Side-chain swaps in a minibinder against a YdeI/OmpD-associated family protein

The target is a bacterial YdeI/OmpD-associated family protein, possibly a single domain of it: MNKKGILPTALHEIPKDIEKVLMLDENLLSKWNALTPLARNEWVCWITITKKDETRQAHIDRMREELLEGKKRPCCWPGCPHRRENAKKWLKNS

The starting binder is a helical miniprotein of 94 residues: GPVSEKDLKKMIALTEKSHKEVLKLVSPEDRKMVLDQQGLVLDYFKEAIKQGGNRNAFEDALEAAEQSKAFLERELGKKLDEPFAELLAFARSQ

Modelled complex:
């Protein structure tokens, strides 16, 4: 948990724009912290893999809405591609 | 309360069974996609074991299994109720 009370993801560091959104709404932060580290990583990866700022912001907005609705991971997404190598390491070292 | 490690290991075995049944229904070019989804779901159940069967971690794994079914149904254009029936019935009963 960082000094703002935000729990980390399994792989990706949480960027400042996502941190700011999480800190502005206590209910949203509660939903974020109730996720597993794997689920938190899916949201950060899904947001940061985008190339355009407007798409990134749309994904941040969608994360906020869906977490508040009780969803735990982004829909229709095949999963973080970066974890495949690190997942193997993570499972062995855990 | 928490889900037992024995039950989570059964869900791991059933996840493998479900995706093996899906592999019987697909052409070789779709095999990697099915195996990647299997790995994703297995990671969530293994995380739940690591967290001592924590209710929240188990619920994430169940949702990951349901999303794997839905994602594969969409990509393959097939109903996959039968391949996933035993896994989802057992997991939902926990």
């Amino acid at each position: 948990m960082n000094k703002k009370g935000i729990l980390p993801t399994a792989l990706h560091e949480i960027p400042k724009d996502i941190e700011k959104v999480l800190m502005l709404d206590e209910n949203l932060l509660s939903k974020w912290n109730a996720l597993t580290p794997l689920a938190r990583n899916e949201w950060v990866c899904w947001i940061t893999i985008t190339k355009k700022d407007e798409t990134r912001q749309a994904h941040i907005d969608r994360m906020r809405e869906e977490l508040l609705e009780g969803k735990k991971r982004p829909c229709c997404w095949p999963g973080c591609p970066h974890r495949r190598e690190n997942a193997k390491k993570w499972l062995k070292n855990s | 309360g928490p889900v037992s490690e024995k039950d989570l290991k059964k869900m791991i075995a059933l996840t493998e069974k479900s995706h093996k049944e899906v592999l019987k229904l697909v052409s070789p070019e779709d095999r990697k996609m099915v195996l990647d989804q299997q790995g994703l779901v297995l990671d969530y159940f293994k995380e739940a074991i690591k967290q001592g069967g924590n209710r929240n971690a188990f619920e994430d794994a169940l949702e990951a299994a349901e999303q794997s079914k839905a994602f594969l149904e969409r990509e393959l254009g097939k109903k996959l109720d039968e391949p996933f029936a035993e896994l989802l019935a057992f997991a939902r009963s926990q």

The site on the target has three parts: a stretch of helix and loop from A34 to E42, a loop from G70 to G79, and a segment near the C-terminus that includes R83, R84, N86, K89 and W90. Nothing here is measured in a lab: the structures are predicted, and each effect is judged from the computed interface. Each variant is built on the current lead and compared with it. At first that is the starting binder, which cannot be placed on the target with confidence.

1. The swap K32E brings a large predicted gain. The binder now takes a defined position, in which E32, on its second helix, forms a salt bridge with target K89 and rests against target W90. A lysine here would probably be repelled by target K89, so reversing the charge may both remove a penalty and add an attraction. This variant becomes the current lead.

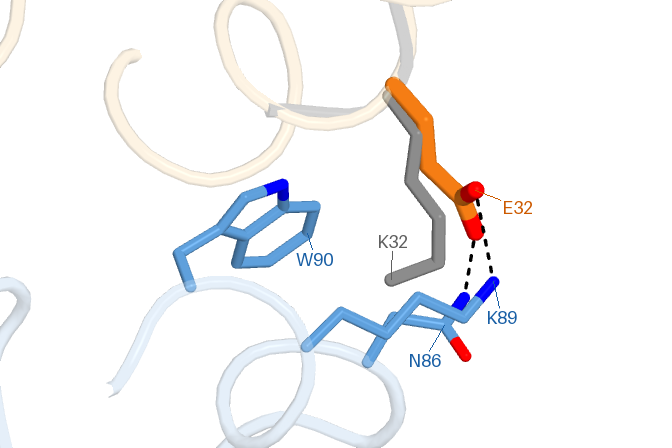
K32E with target N86, K89 and W90 in blue, the old side chain in gray and the new one in orange, and the old binder laid onto the new pose. Each close-up shows one of several predicted models, with close polar atoms joined by dashes; only those that persist from model to model count as bonds in the text.

2. Q67N, on the third helix, is computed to be strongly unfavorable. Q67 hydrogen-bonds to both the backbone and the side chain of target R73. N67 instead bonds to the backbone of target P74 and touches target C75. Elsewhere, binder F71 gains contact with target C76, while binder E47 loses target T36. Asparagine offers the same amide on a shorter chain, which suggests that reach matters here. The lead keeps Q67.

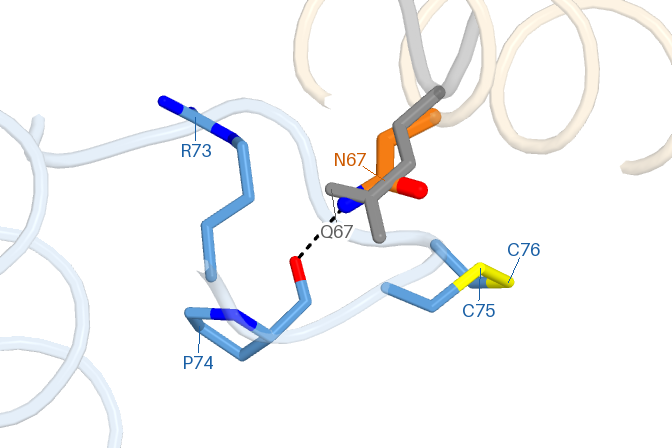
Q67N beside target R73, P74, C75 and C76.

3. G39Q leaves the prediction essentially unchanged. Neither residue makes a lasting contact with the target from this spot on the second helix, so there seems to be room for a larger side chain but little for it to do. Binder Y44 and A64 lose touch with target R73 at no evident cost. The swap is not kept.

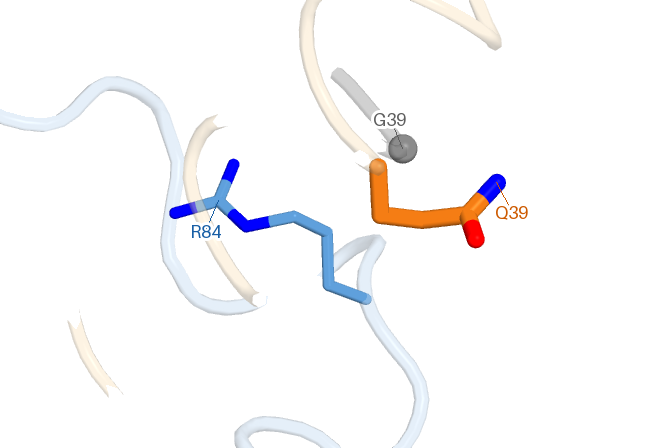
G39Q with target R84.

4. Together, L40I and R74K give a large predicted loss. L40 lies against target R84, whereas I40 only grazes it and target R73, P78 and G79. R74 hydrogen-bonds to the backbone of target C76, while K74 finds no stable partner. Binder M33 and N56 also lose target W90 and A34, respectively, although N56 gains a hydrogen bond to target K72 and binder Q67 settles against target R73. Either isoleucine's branching near the backbone or lysine's lack of a guanidinium group could be responsible. Both swaps are dropped.

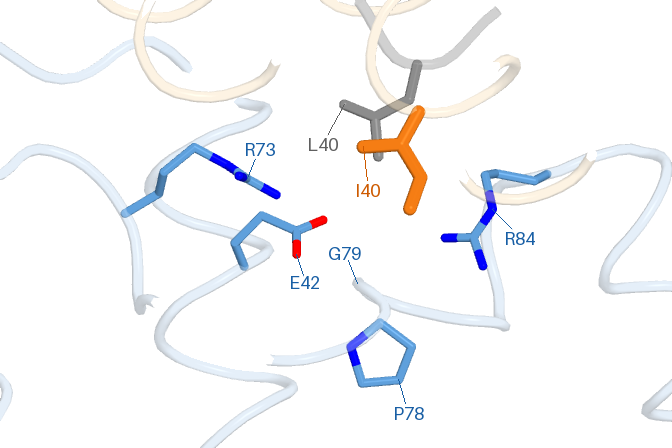
L40I among target E42, R73, P78, G79 and R84.

5. A64V with R74L is computed to be highly unfavorable. In the lead, A64 touches target R73 and binder R74 bonds to the backbone of target C76; the variant has no reliable placement. Leucine's side chain cannot make that bond, and valine may crowd a close fit. Both replacements of R74 accompany losses, but neither is tested alone. The lead stands.

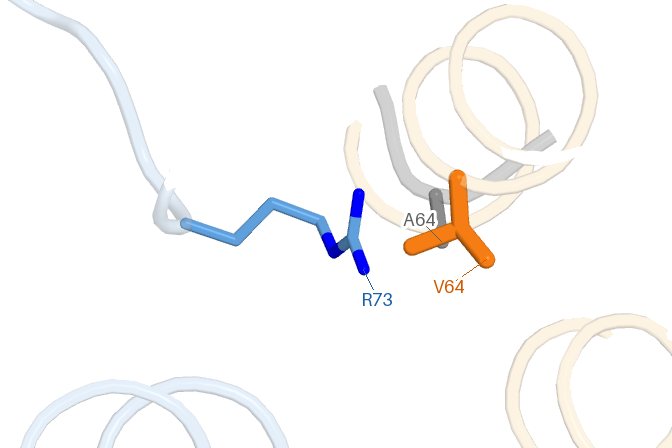
A64V next to target R73.

6. A large predicted loss follows from D36R. D36, on the second helix, forms a salt bridge with target R84 and lies against target W90. With arginine there, the complex is no longer modelled with confidence. The likely reason is that a bulky positive side chain now faces a positive partner, so D36 stays.

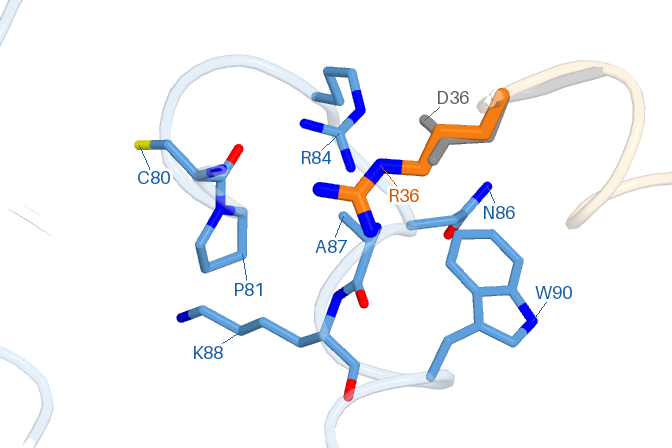
D36R, with the variant laid onto the earlier design's pose, near target residues including R84, N86 and W90.

7. Pairing N56M with Q67E is strongly unfavorable in the prediction. N56 touches target A34 and binder Q67 hydrogen-bonds to target R73, but after the swaps the binder's position is uncertain. Glutamate might seem a natural partner for arginine, yet it lacks the amide that lets glutamine donate a hydrogen bond. That may matter along this loop, though the methionine could also be the cause. Neither swap is retained.

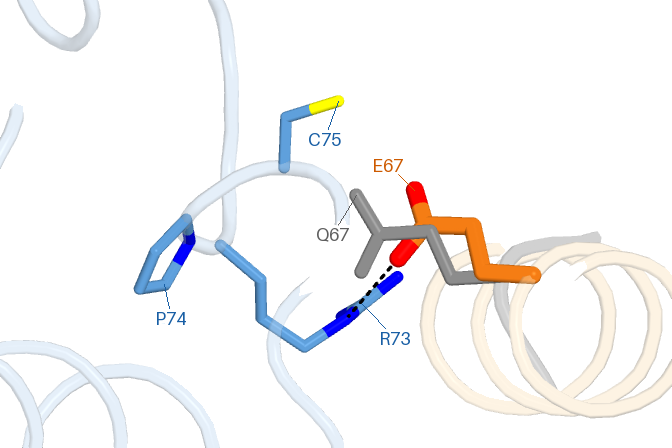
Q67E beside target R73, P74 and C75.

8. E47S plus E63W produces a large predicted loss. E47 rests on target T36 and L38. Binder E63 lies along target K71 and K72 and hydrogen-bonds to the backbone of target K72 and R73. The variant cannot be docked confidently. Serine may be too short and tryptophan a poor substitute for a carboxylate that accepts backbone hydrogen bonds, but their effects cannot be separated. Both glutamates remain.

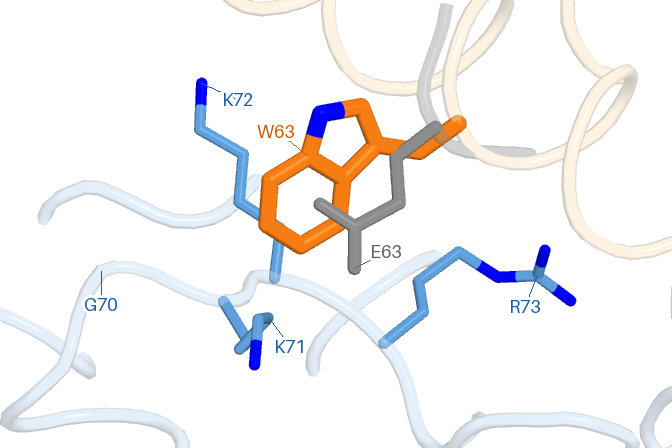
E63W with target G70, K71, K72 and R73.

9. D60Y is computed to be very unfavorable. D60, on the third helix, nestles among target L35, T36 and K72, hydrogen-bonding to the threonine's backbone and side chain. Tyrosine leaves the binder without a dependable position, probably because its ring is too bulky for this polar niche and cannot reproduce the carboxylate's bonds. The lead keeps D60.

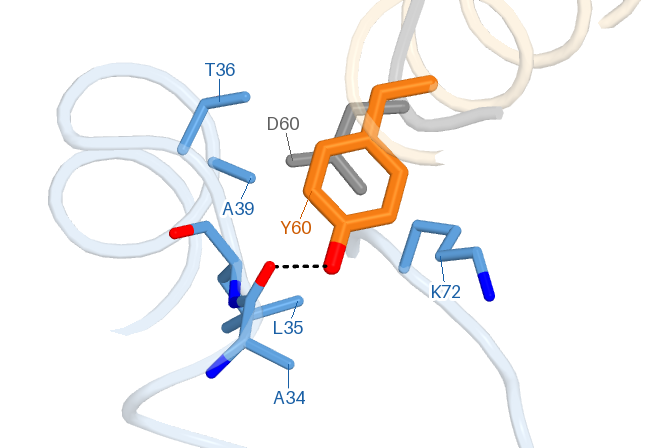
D60Y among target A34, L35, T36, A39 and K72.

10. K46N yields a predicted gain. This position on the second helix has no persistent target contact before or after the swap. Binder Q67 gains contact with target C75, while binder Y44 and A64 lose target R73. These shifts do not clearly explain the result, though shedding a positive charge may help against a site rich in lysine and arginine. The variant becomes the current lead.

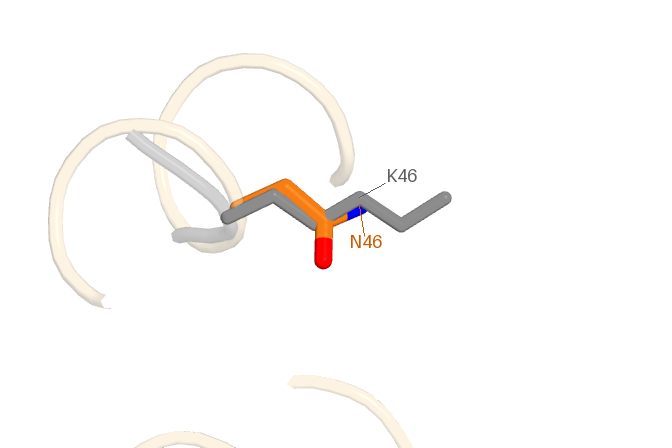
K46N, with no target residue close enough to be drawn.

11. The pair K10E and F90L is computed to be favorable. The positions lie on the binder's first and fourth helices, and neither engages the target steadily in either form. Binder E32 even loses its bonds to target N86 and K89, and binder D36 loses contact with target W90, so the contacts do not account for the gain. A more negative overall charge or altered packing within the binder might. Both swaps are carried forward.

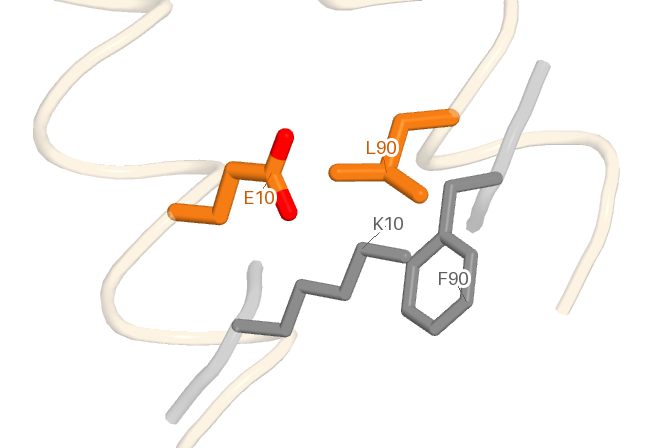
K10E and F90L, with no target residue near enough to show.

12. D60E is neutral in the prediction. E60 preserves the contacts with target L35, T36 and K72, including the hydrogen bonds to T36, and reaches target A39, but gives up the salt bridge to target K72. Elsewhere, binder D36, Y44 and N56 gain contacts, while binder Q67 fits less closely against target R73. Set beside D60Y, this suggests that the carboxylate matters more than its exact reach. The lead is unchanged.

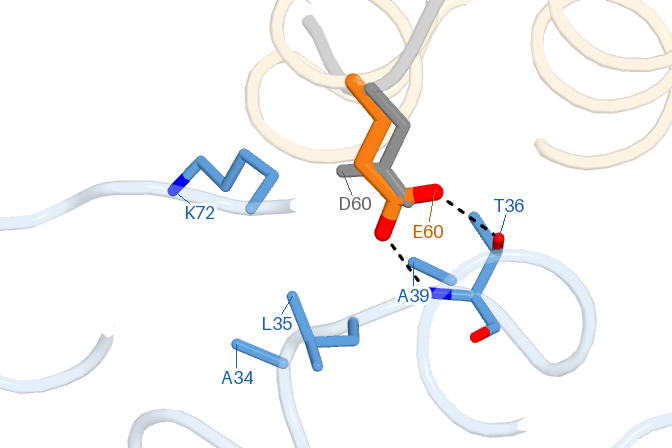
D60E among target A34, L35, T36, A39 and K72.

13. Combining D43H and Q67V leads to a large predicted loss. D43 forms a salt bridge with target R83, and binder Q67 bonds to target R73 and touches target C75. The variant has no trustworthy docked position. Histidine removes the negative charge and valine removes the amide, so either could do the damage. Every replacement of Q67 so far accompanies a loss, though only Q67N isolates the position. The pair is discarded.

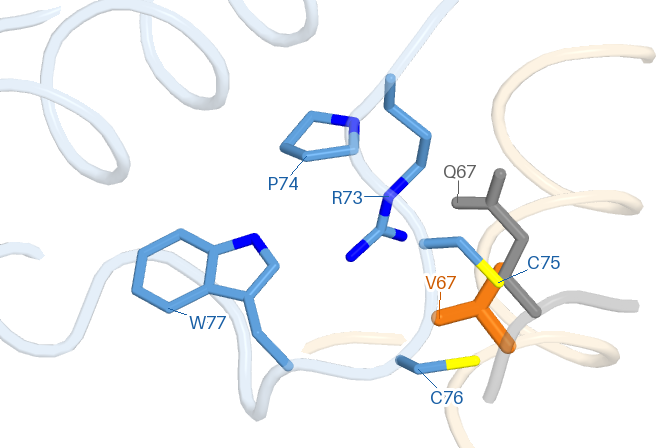
Q67V along target R73, P74, C75, C76 and W77.

14. E63G with F71M is computed to be strongly unfavorable. In the lead, E63 holds the backbone of target K72 and R73, and binder F71 sits against the rings of target W77 and P78. No confident arrangement survives the swaps. Glycine has no side chain to make those bonds and tends to destabilize helices, while methionine lacks a flat aromatic face. Either or both may contribute, and neither is kept.

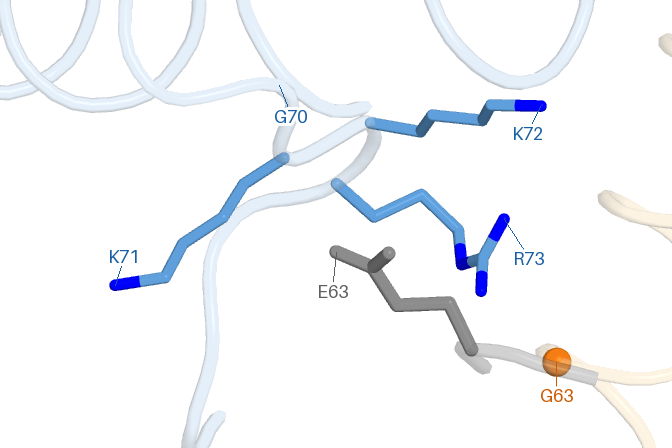
E63G with target G70, K71, K72 and R73.

15. D60E, this time with L76V, makes no appreciable predicted difference. E60 again keeps the hydrogen bonds to target T36, adds target A39 and loses the salt bridge to target K72. Binder position 76 has no regular target partner with either side chain. Among other shifts, binder F71 loses target W77 and binder R74 loses its bond to target C76. That bond therefore seems dispensable here, and its loss alone may not explain variants 4 and 5. The lead stays as it is.

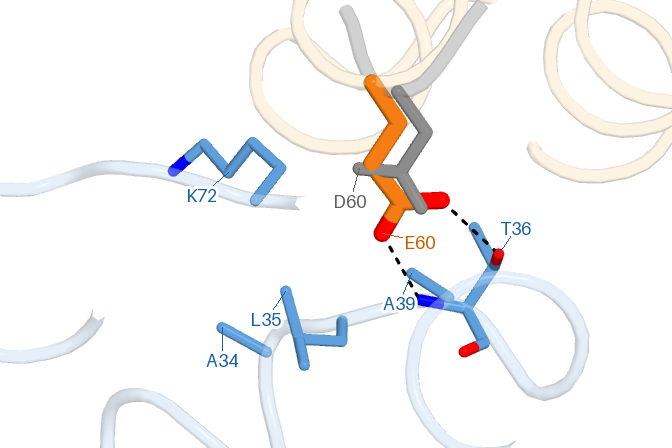
D60E with target A34, L35, T36, A39 and K72 around it.

16. V22A and R55P together give a predicted gain. Neither position, on the first and third helices respectively, holds a target contact before or after. Binder E32 regains its bonds to target N86 and K89 and binder D36 returns to target W90, while binder Q67 loses its bond to the backbone of target R73. The effect is presumably indirect, through a small adjustment of the helices or the removal of another positive charge, and cannot be assigned to one swap. Both enter the current lead.

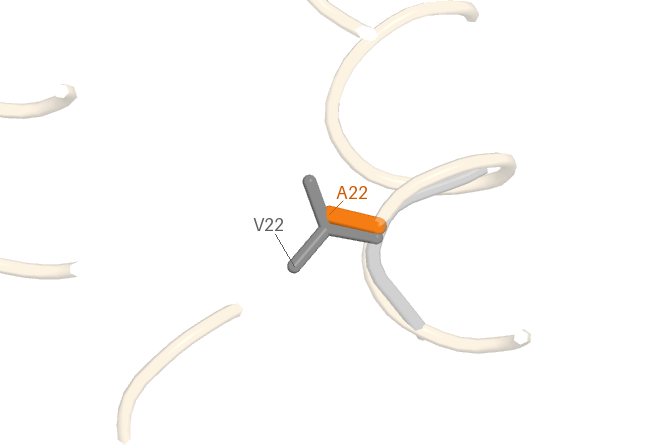
V22A, with the old binder laid onto the new pose and no target residue close enough to be drawn.

17. E59Q is computed to be about neutral. Glutamate and glutamine alike only brush target K72 from the third helix, so the charge at this peripheral position appears to contribute little. The swap is not adopted.

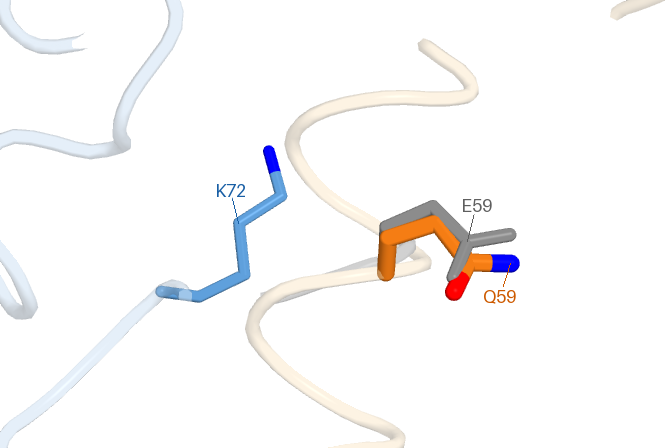
E59Q near target K72.

The best design overall is variant 16, which carries K10E, V22A, K32E, K46N, R55P and F90L. It has a confidently modelled interface and shows a large predicted gain over the start.

Its sequence is: GPVSEKDLKEMIALTEKSHKEALKLVSPEDREMVLDQQGLVLDYFNEAIKQGGNPNAFEDALEAAEQSKAFLERELGKKLDEPFAELLALARSQ

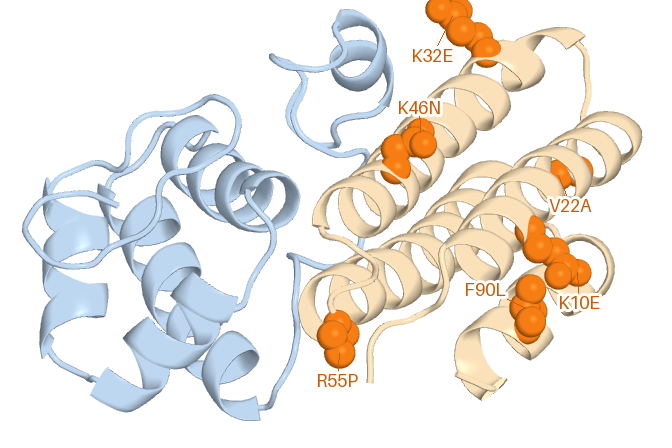
The whole final complex, with the target in pale blue, the binder in pale orange and the side chains that differ from the start as orange spheres.

For this target, the predictions favor a binder whose second helix presents acidic side chains to the basic C-terminal segment: E32 to target K89, D36 to target R84 and D43 to target R83. Single swaps support the first two, while D43 is changed only as part of a pair. On the same helix, M33 and L40 supply nonpolar contact with target W90 and R84, and binder Q37 bonds to the backbone of target P78. Binder Y44 and E47 cover the target's T36 to E42 stretch. These supporting roles are seen in the model but not tested individually.

On the third helix, the predictions favor polar groups that fit the target's loops: a carboxylate at 60, either aspartate or glutamate, for target T36, and glutamine at 67 for target R73. With less certainty, since the evidence comes from paired swaps, they favor glutamate at 63 for the backbone of target K72 and R73, an aromatic ring at 71 for target W77 and P78, and arginine at 74 beside target C76.

The changes to avoid are a positive charge at binder position 32 or 36, a bulky ring at 60 and a shorter side chain at 67. Away from the direct contacts there is more freedom. Every variant that takes the lead removes a lysine or arginine, which suggests, without proving it, that predicted binding benefits from less positive charge on the binder while its network of polar contacts is preserved.